The target is BrxF, a P-loop-containing protein of the BREX-3 system from Verrucomicrobiota.

Target sequence: MKTDFQQALAETMRHASSARHRLVLVVGEAGSGKTAFLQSIATAHTMQFLSLGEPLGIRLLEASPRTRPLVIEENVRQLLNGDSRGVCIDTTDILFSPDLRCDPLRLACSISQNMFVAFSLTGRVEGKRFIRGYPDHPEFYSEELPSIPVIILNRSEATFHAY

Starting nanobody, numbered sequentially along its chain: QVQLQESGGGLVQAGGSLRLSCAASGSIFSDNVMGWYRQAPGKLRELVAAISDEGDTLYADSVKGRFTISRDNAKNTVYLQMNSLKAEDTAVYYCNAARLRGNGIDSYWGQGTQVTVSS

Backbone model:
């Protein structure tokens, strides 16, 4: 189990010179073990672990709702350790708030151009699509996954997919 | 077509002041968040100040207390009053109009105006 995801992670990190994005998505429902999984990656590879929700939320309070969308990416980048070769970003649910006008996958891709990123998503994968919530919900999100590694967690196991 | 036109840049001594203007054409100005960004050589473009269609303002920490953004909706113009200028303020300043959409932002950019602060 751990060998398969460790091997996939190592391959993703080795693609720096040829890959457009050095990104791995870690997908699972609430309680699937995403936090513990990302913490283990950060420890094993000596990377930053960032729980995004609280520190980003605090920074965004300094901007009005109408101006917040302009500063999302910069505020996320200000939370990154520039000396680290990579970051594990967890607690990303804040990025799905409609008020932020943010595309979380695009943001993750943007950051991964400069460093390795393991990025958590609360939701599920159906076929090639990441899905969060239901169509009537304000935070509903459904997008085709980019051609990158995805690790799917379900409490007792991790499965690796390349899309 | 629709465009943003900056003016008011130039050379100024440290401690001096400049006022930048950005005139918008068409419907680009209304309902959009207007802003000023700057980019120094070898650095990333950064937000300097923004002002919403409702008048809310936002400033980068490095310019708070020295710069003031304002808008004149009748003239479709946004201004940046820059006081107490420092050498570190030297950059190309870009006007931006940001249209907020459901899941993103559409940005429109001016050509830029050079501000050079001599010490």
């Amino acid at each position: 189990m751990k060998t398969d995801f460790q091997q996939a992670l190592a391959e993703t990190m080795r693609h720096a010179s040829s890959a457009r994005h050095r990104l791995v998505l870690v997908v699972g429902e609430a309680g699937s073990g995403k936090t513990a999984f990302l913490q283990s990656i950060a420890t094993a590879h000596t990377m930053q672990f960032l729980s995004l929700g609280e520190p980003l939320g605090i920074r965004l309070l300094e901007a009005s709702p109408r101006t917040r969308p302009l500063v999302i990416e910069e505020n996320v980048r200000q939370l990154l350790n520039g000396d680290s070769r990579g970051v594990c970003i967890d607690t990303t649910d804040i990025l799905f708030s409609p008020d932020l006008r943010c595309d979380p996958l695009r943001l993750a891709c943007s950051i991964s151009q400069n460093m390795f990123v393991a990025f958590s998503l609360t939701g599920r994968v159906e076929g090639k699509r990441f899905i969060r919530g239901y169509p009537d919900h304000p935070e509903f999100y459904s997008e085709e996954l980019p051609s990158i590694p995805v690790i799917i967690l379900n409490r007792s196991e991790a499965t690796f997919h390349a899309y | 077509q629709v465009q943003l036109q900056e003016s008011g840049g130039g050379l100024v001594q440290a401690g001096g002041s400049l006022r930048l203007s950005c005139a918008a054409s068409g419907s680009i100005f209304s309902d959009n968040v207007m802003g000023w960004y700057r980019q120094a050589p070898g650095k990333l473009r950064e937000l300097v100040a923004a002002i919403s269609d409702e008048g809310d303002t936002l400033y980068a920490d490095s310019v708070k207390g020295r710069f003031t953004i304002s808008r004149d909706n009748a003239k479709n113009t946004v201004y940046l009053q820059m006081n107490s200028l420092k050498a570190e303020d030297t950059a190309v300043y870009y006007c931006n109009a940001a249209r907020l959409r459901g899941n993103g932002i559409d940005s429109y950019w001016g050509q830029g105006t050079q501000v050079t602060v001599s010490s």

All structures and binding outcomes here are computed predictions, and none has been measured.

Problem: How does the binder fare with A to I at position 50 and D to E at position 53, both in CDR2?

Solution: It ranks far lower and cannot be docked reliably. In the parent sequence, A50 grazes target L70 and D53 forms a salt bridge with target R66. Glutamate keeps the charge but may misplace it, or isoleucine may fit poorly.

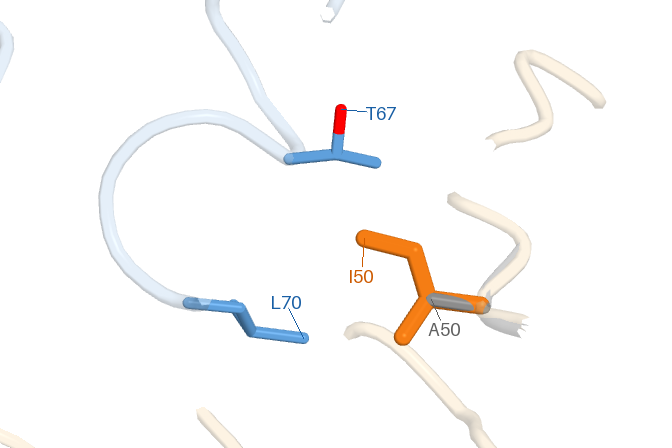
A to I at position 50, overlaid on the parent's pose near target T67 and L70, with the old side chain gray, the new one orange and target residues blue. Each close-up shows one of several predicted models, with close polar atoms joined by dashes; the text counts only contacts that most of the models share.

Problem: What does S to T at position 52 do?

Solution: The candidate ranks much lower. Binder S52 rests against target R66, whereas threonine only skims S64, R66 and T67. Framework E46 also comes near the like-charged target E74. Threonine's branch beside the backbone may disturb the seating of CDR2.

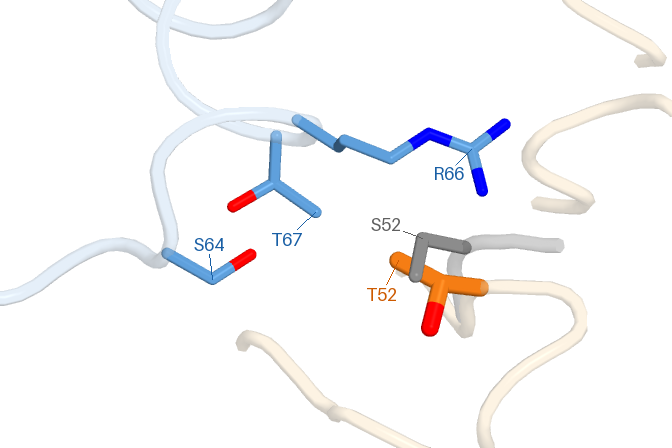
S to T at position 52, with target S64, R66 and T67.

Problem: What follows from A to P at position 98 and N to P at position 103, in CDR3?

Solution: The ranking falls steeply, with no dependable pose. Both original contacts are light: A98 with target L70, and N103 with target R101, C102, D103 and Y141. Proline restricts the backbone, so either substitution could distort the loop.

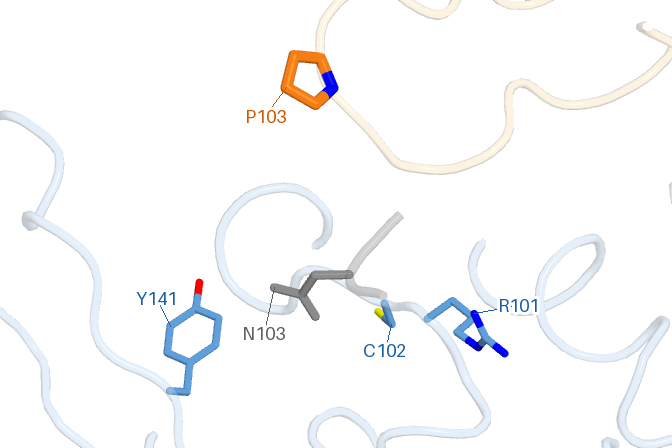
N to P at position 103, overlaid on the parent's pose beside target R101, C102 and Y141.

Problem: How do D to K at position 53 and L to D at position 100 compare with the parent sequence?

Solution: Together they rank far lower, leaving the binder's placement uncertain. Lysine reverses the charge that pairs with target R66, while aspartate replaces a leucine nestled against target R66, P69 and R101. Repulsion and lost nonpolar contact are both plausible causes.

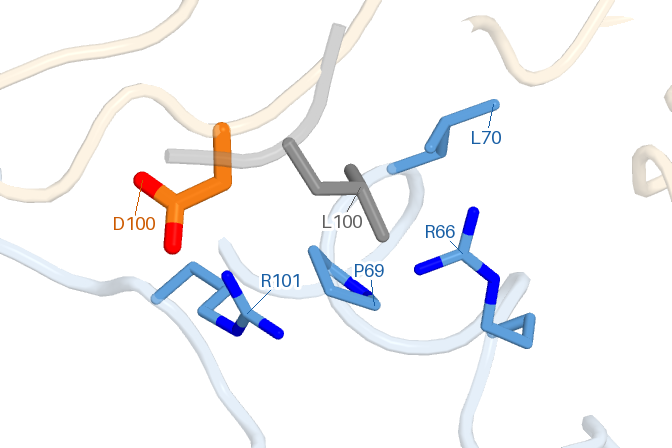
L to D at position 100, overlaid on the parent's pose among target R66, P69, L70 and R101.

Problem: What about L to E at position 100 with G to D at position 102?

Solution: This candidate ranks much lower and has no trustworthy pose. Binder G102 lies just within reach of target P98 and R101. Acids might seem suited to the nearby target arginines, but losing leucine's nonpolar surface or glycine's flexibility may cost more.

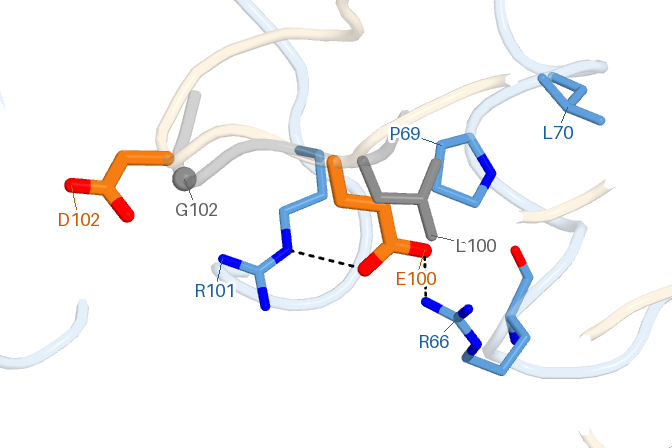
L to E at position 100 and G to D at position 102, with target R66, P69, L70 and R101.

Problem: Where do D to N at position 53 and I to L at position 105 leave the binder?

Solution: It ranks far lower, without a convincing docked structure. Asparagine removes the charge facing target R66, and leucine reshapes the side chain lying against target P69 and L70. Their effects cannot be separated here.

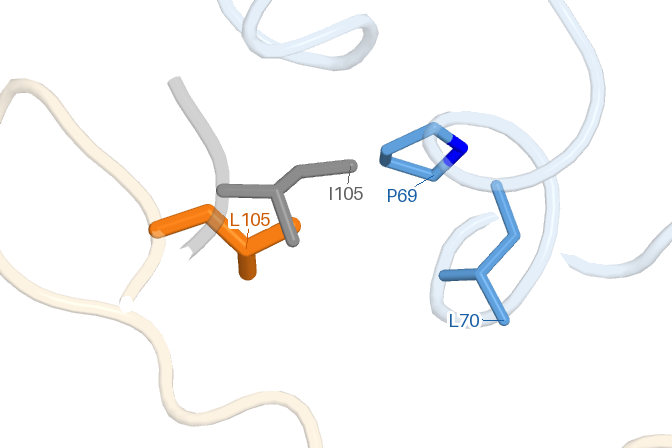
I to L at position 105, overlaid on the parent's pose near target P69 and L70.

Problem: What is the effect of I to A at position 105 alone?

Solution: The ranking drops sharply, and no reliable pose emerges. Alanine is probably too small to cover target P69 and L70 as isoleucine does, suggesting that this nonpolar contact helps anchor CDR3.

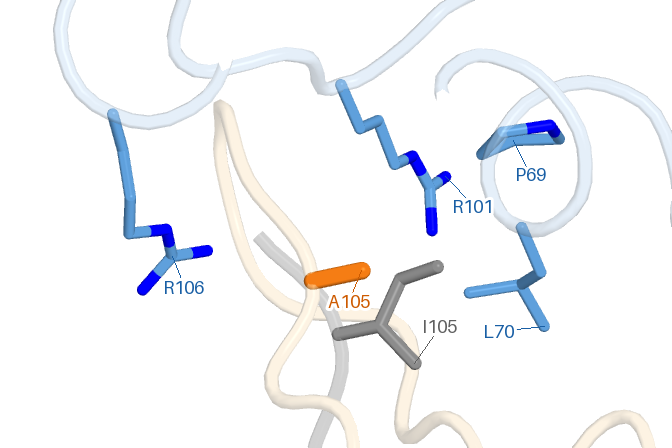
I to A at position 105, with target P69, L70, R101 and R106.

Problem: How does S to F at position 52 fare with I to L at position 105?

Solution: The candidate ranks about level with the parent sequence, which is kept. The pose shifts: F52 still leans on target R66, but L105 now hydrogen-bonds through its backbone to target R106. Binder D31 and D53 lose their bonds to target R66, and D56 leaves target S64. In apparent compensation, framework Y37 hydrogen-bonds to the backbone of target L70, while L44 and L47 meet target Q78 and L70, respectively.

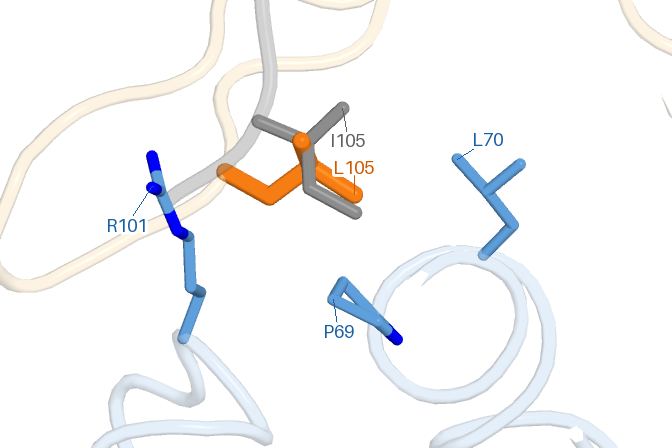
I to L at position 105, with target P69, L70 and R101.

Problem: What happens with N to R at position 103?

Solution: It ranks higher and becomes the parent sequence. Where asparagine makes only glancing contact, arginine lies against target F96, C102, D103 and Y141 and hydrogen-bonds to the backbones of F96 and C102. Its reach and hydrogen-bond donors likely outweigh the lost contact between binder L100 and target R66.

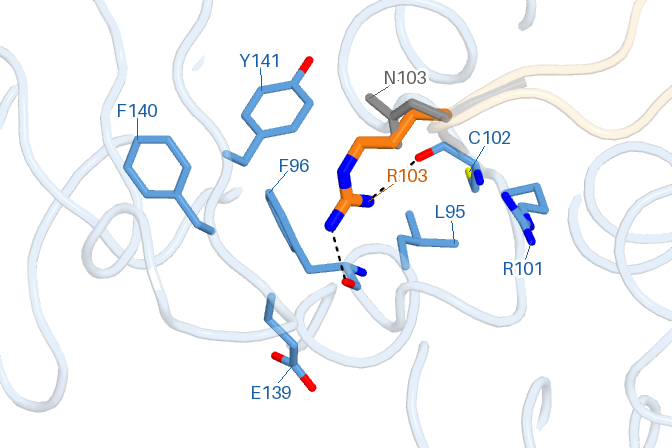
N to R at position 103, with target residues including F96, C102 and Y141.

Problem: How does the binder respond to L to Y at position 58, in CDR2, and G to R at position 102?

Solution: The pair ranks higher, and both substitutions are carried forward. Y58 keeps leucine's contacts with target A63 and V71 but not T67. R102 brushes target R101, as glycine does, and also C102 and P138. These modest differences do not clearly explain the gain.

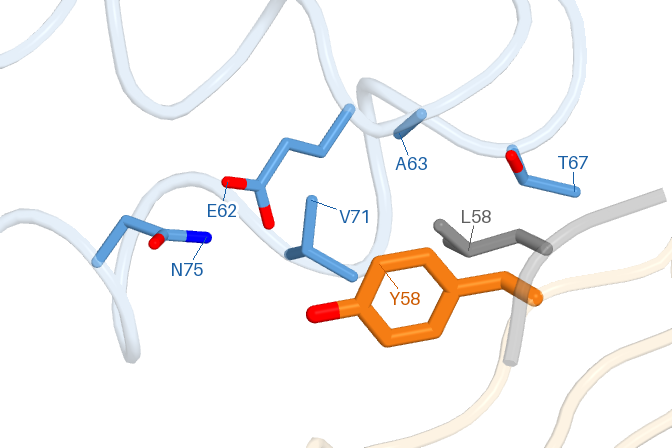
L to Y at position 58, with target E62, A63, T67, V71 and N75.

Problem: What comes of D to P at position 31, in CDR1, and Y to S at position 58?

Solution: The candidate ranks much lower. Proline loses aspartate's faint contact with target R66. S58 keeps target A63 and hydrogen-bonds to T67 and the S64 backbone, but gives up V71. Elsewhere, binder A50 meets target T67, binder E54 forms a salt bridge with target R66, and binder A98 leaves target L70. The new polar bonds may not make up for lost nonpolar contact, or proline may strain CDR1.

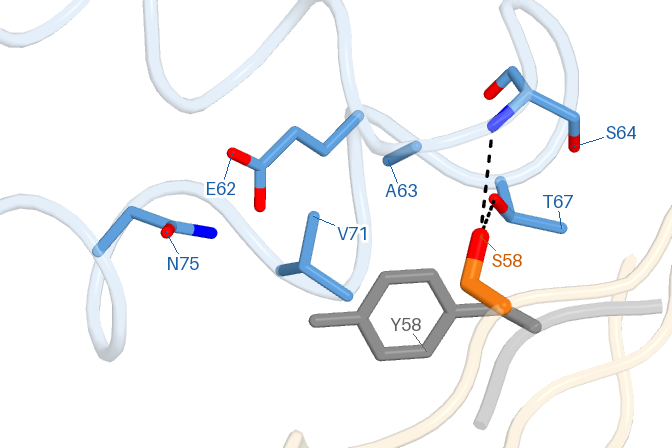
Y to S at position 58, with target residues including A63, S64, T67 and V71.

Problem: What does A to L at position 50 do?

Solution: The ranking is essentially unchanged, so the parent sequence stays. Leucine trades alanine's slight touch on target L70 for contact with T67, while binder Y58 reaches target E62 and binder L100 reaches target L70. There is evidently room here, but added contact need not improve the prediction.

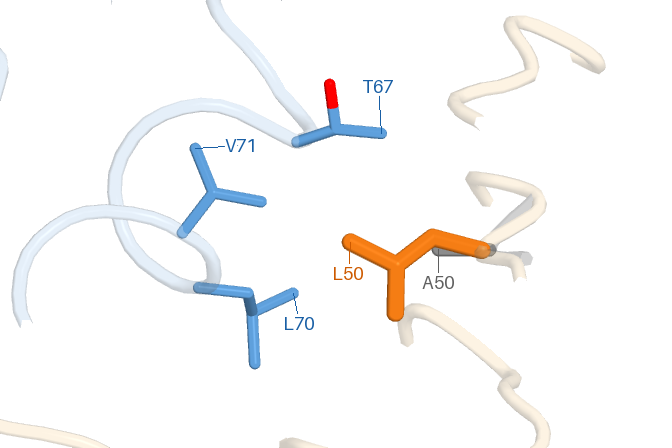
A to L at position 50, with target T67, L70 and V71.

Problem: How do A to Y at position 50 and L to V at position 100 fare together?

Solution: They rank higher and give the new parent sequence. Y50 lies across target L70 and V71. V100 retains target P69 and R101, adds L70, and hydrogen-bonds through its backbone to that arginine. Framework L47 gains contact with target E74 and framework D61 forms a salt bridge with target R59, though binder I105 lets go of target P69. Fuller coverage of the nonpolar patch may explain the gain, but neither substitution is tested alone.

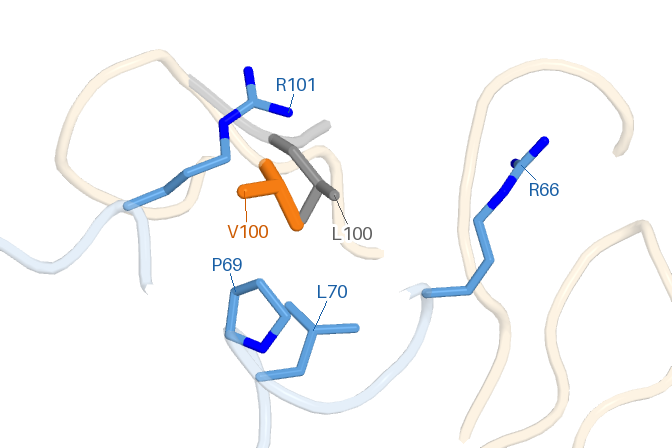
L to V at position 100, with target R66, P69, L70 and R101.

Problem: What results from E to A at position 54, in CDR2, and R to M at position 103?

Solution: This candidate ranks lower. Alanine gives up glutamate's salt bridge and close contact with target R66. Methionine still reaches target C102, D103 and Y141, but loses F96 and both hydrogen bonds to the target backbone. Either loss could be responsible.

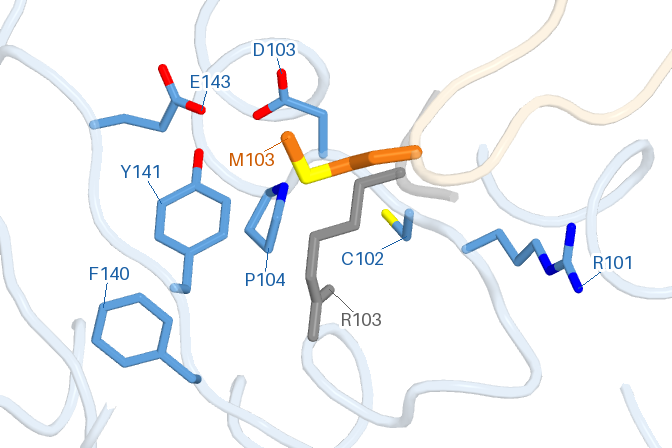
R to M at position 103, with target residues including C102, D103 and Y141.

Problem: And what of R to F at position 103?

Solution: It ranks far lower. Of arginine's target partners, phenylalanine keeps only C102, and binder R101 loses its backbone hydrogen bond to target R101. A rigid ring without hydrogen-bond donors seems a poor match for this site.

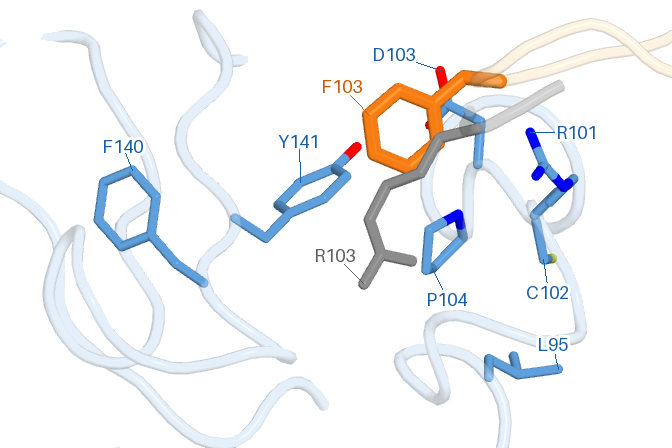
R to F at position 103, with target residues including R101, C102, D103 and Y141.

The best design carries Y50, Y58, V100, R102 and R103. It ranks far higher than the starting nanobody, and its interface is predicted with confidence.

Final sequence: QVQLQESGGGLVQAGGSLRLSCAASGSIFSDNVMGWYRQAPGKLRELVAYISDEGDTYYADSVKGRFTISRDNAKNTVYLQMNSLKAEDTAVYYCNAARVRRRGIDSYWGQGTQVTVSS

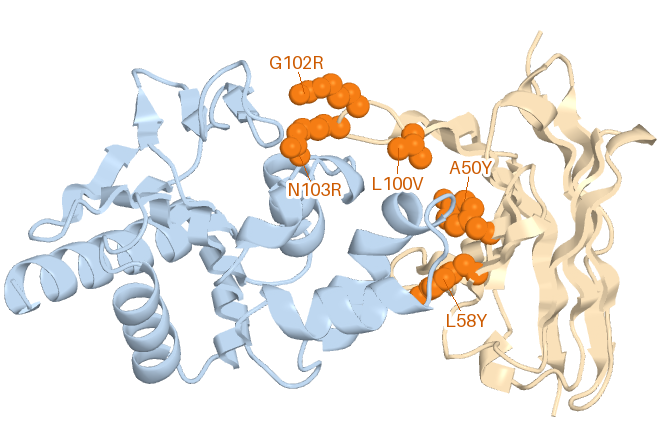
The final complex, with the target pale blue, the binder pale orange and side chains that differ from the start as orange spheres.

For this target, the predictions favor nonpolar or aromatic cover over P69, L70 and V71, supplied mainly by binder Y50, Y58, V100 and I105, with help from V33, L47 and A98. Binder position 103 prefers a long, flexible hydrogen-bond donor: arginine reaches the target backbone at F96 and C102. Around target R66, the favored arrangement is serine at binder position 52 with acids at 53 and 54, although those acids are never tested singly. CDR3 backbone hydrogen bonds hold target R101, and framework D61 and K64 pair with target R59 and E62, respectively.

The predictions argue against threonine at binder position 52, phenylalanine at 103 and alanine at 105. Loop prolines, acids at 100 and serine at 58 also look unfavorable, though that evidence comes only from paired substitutions.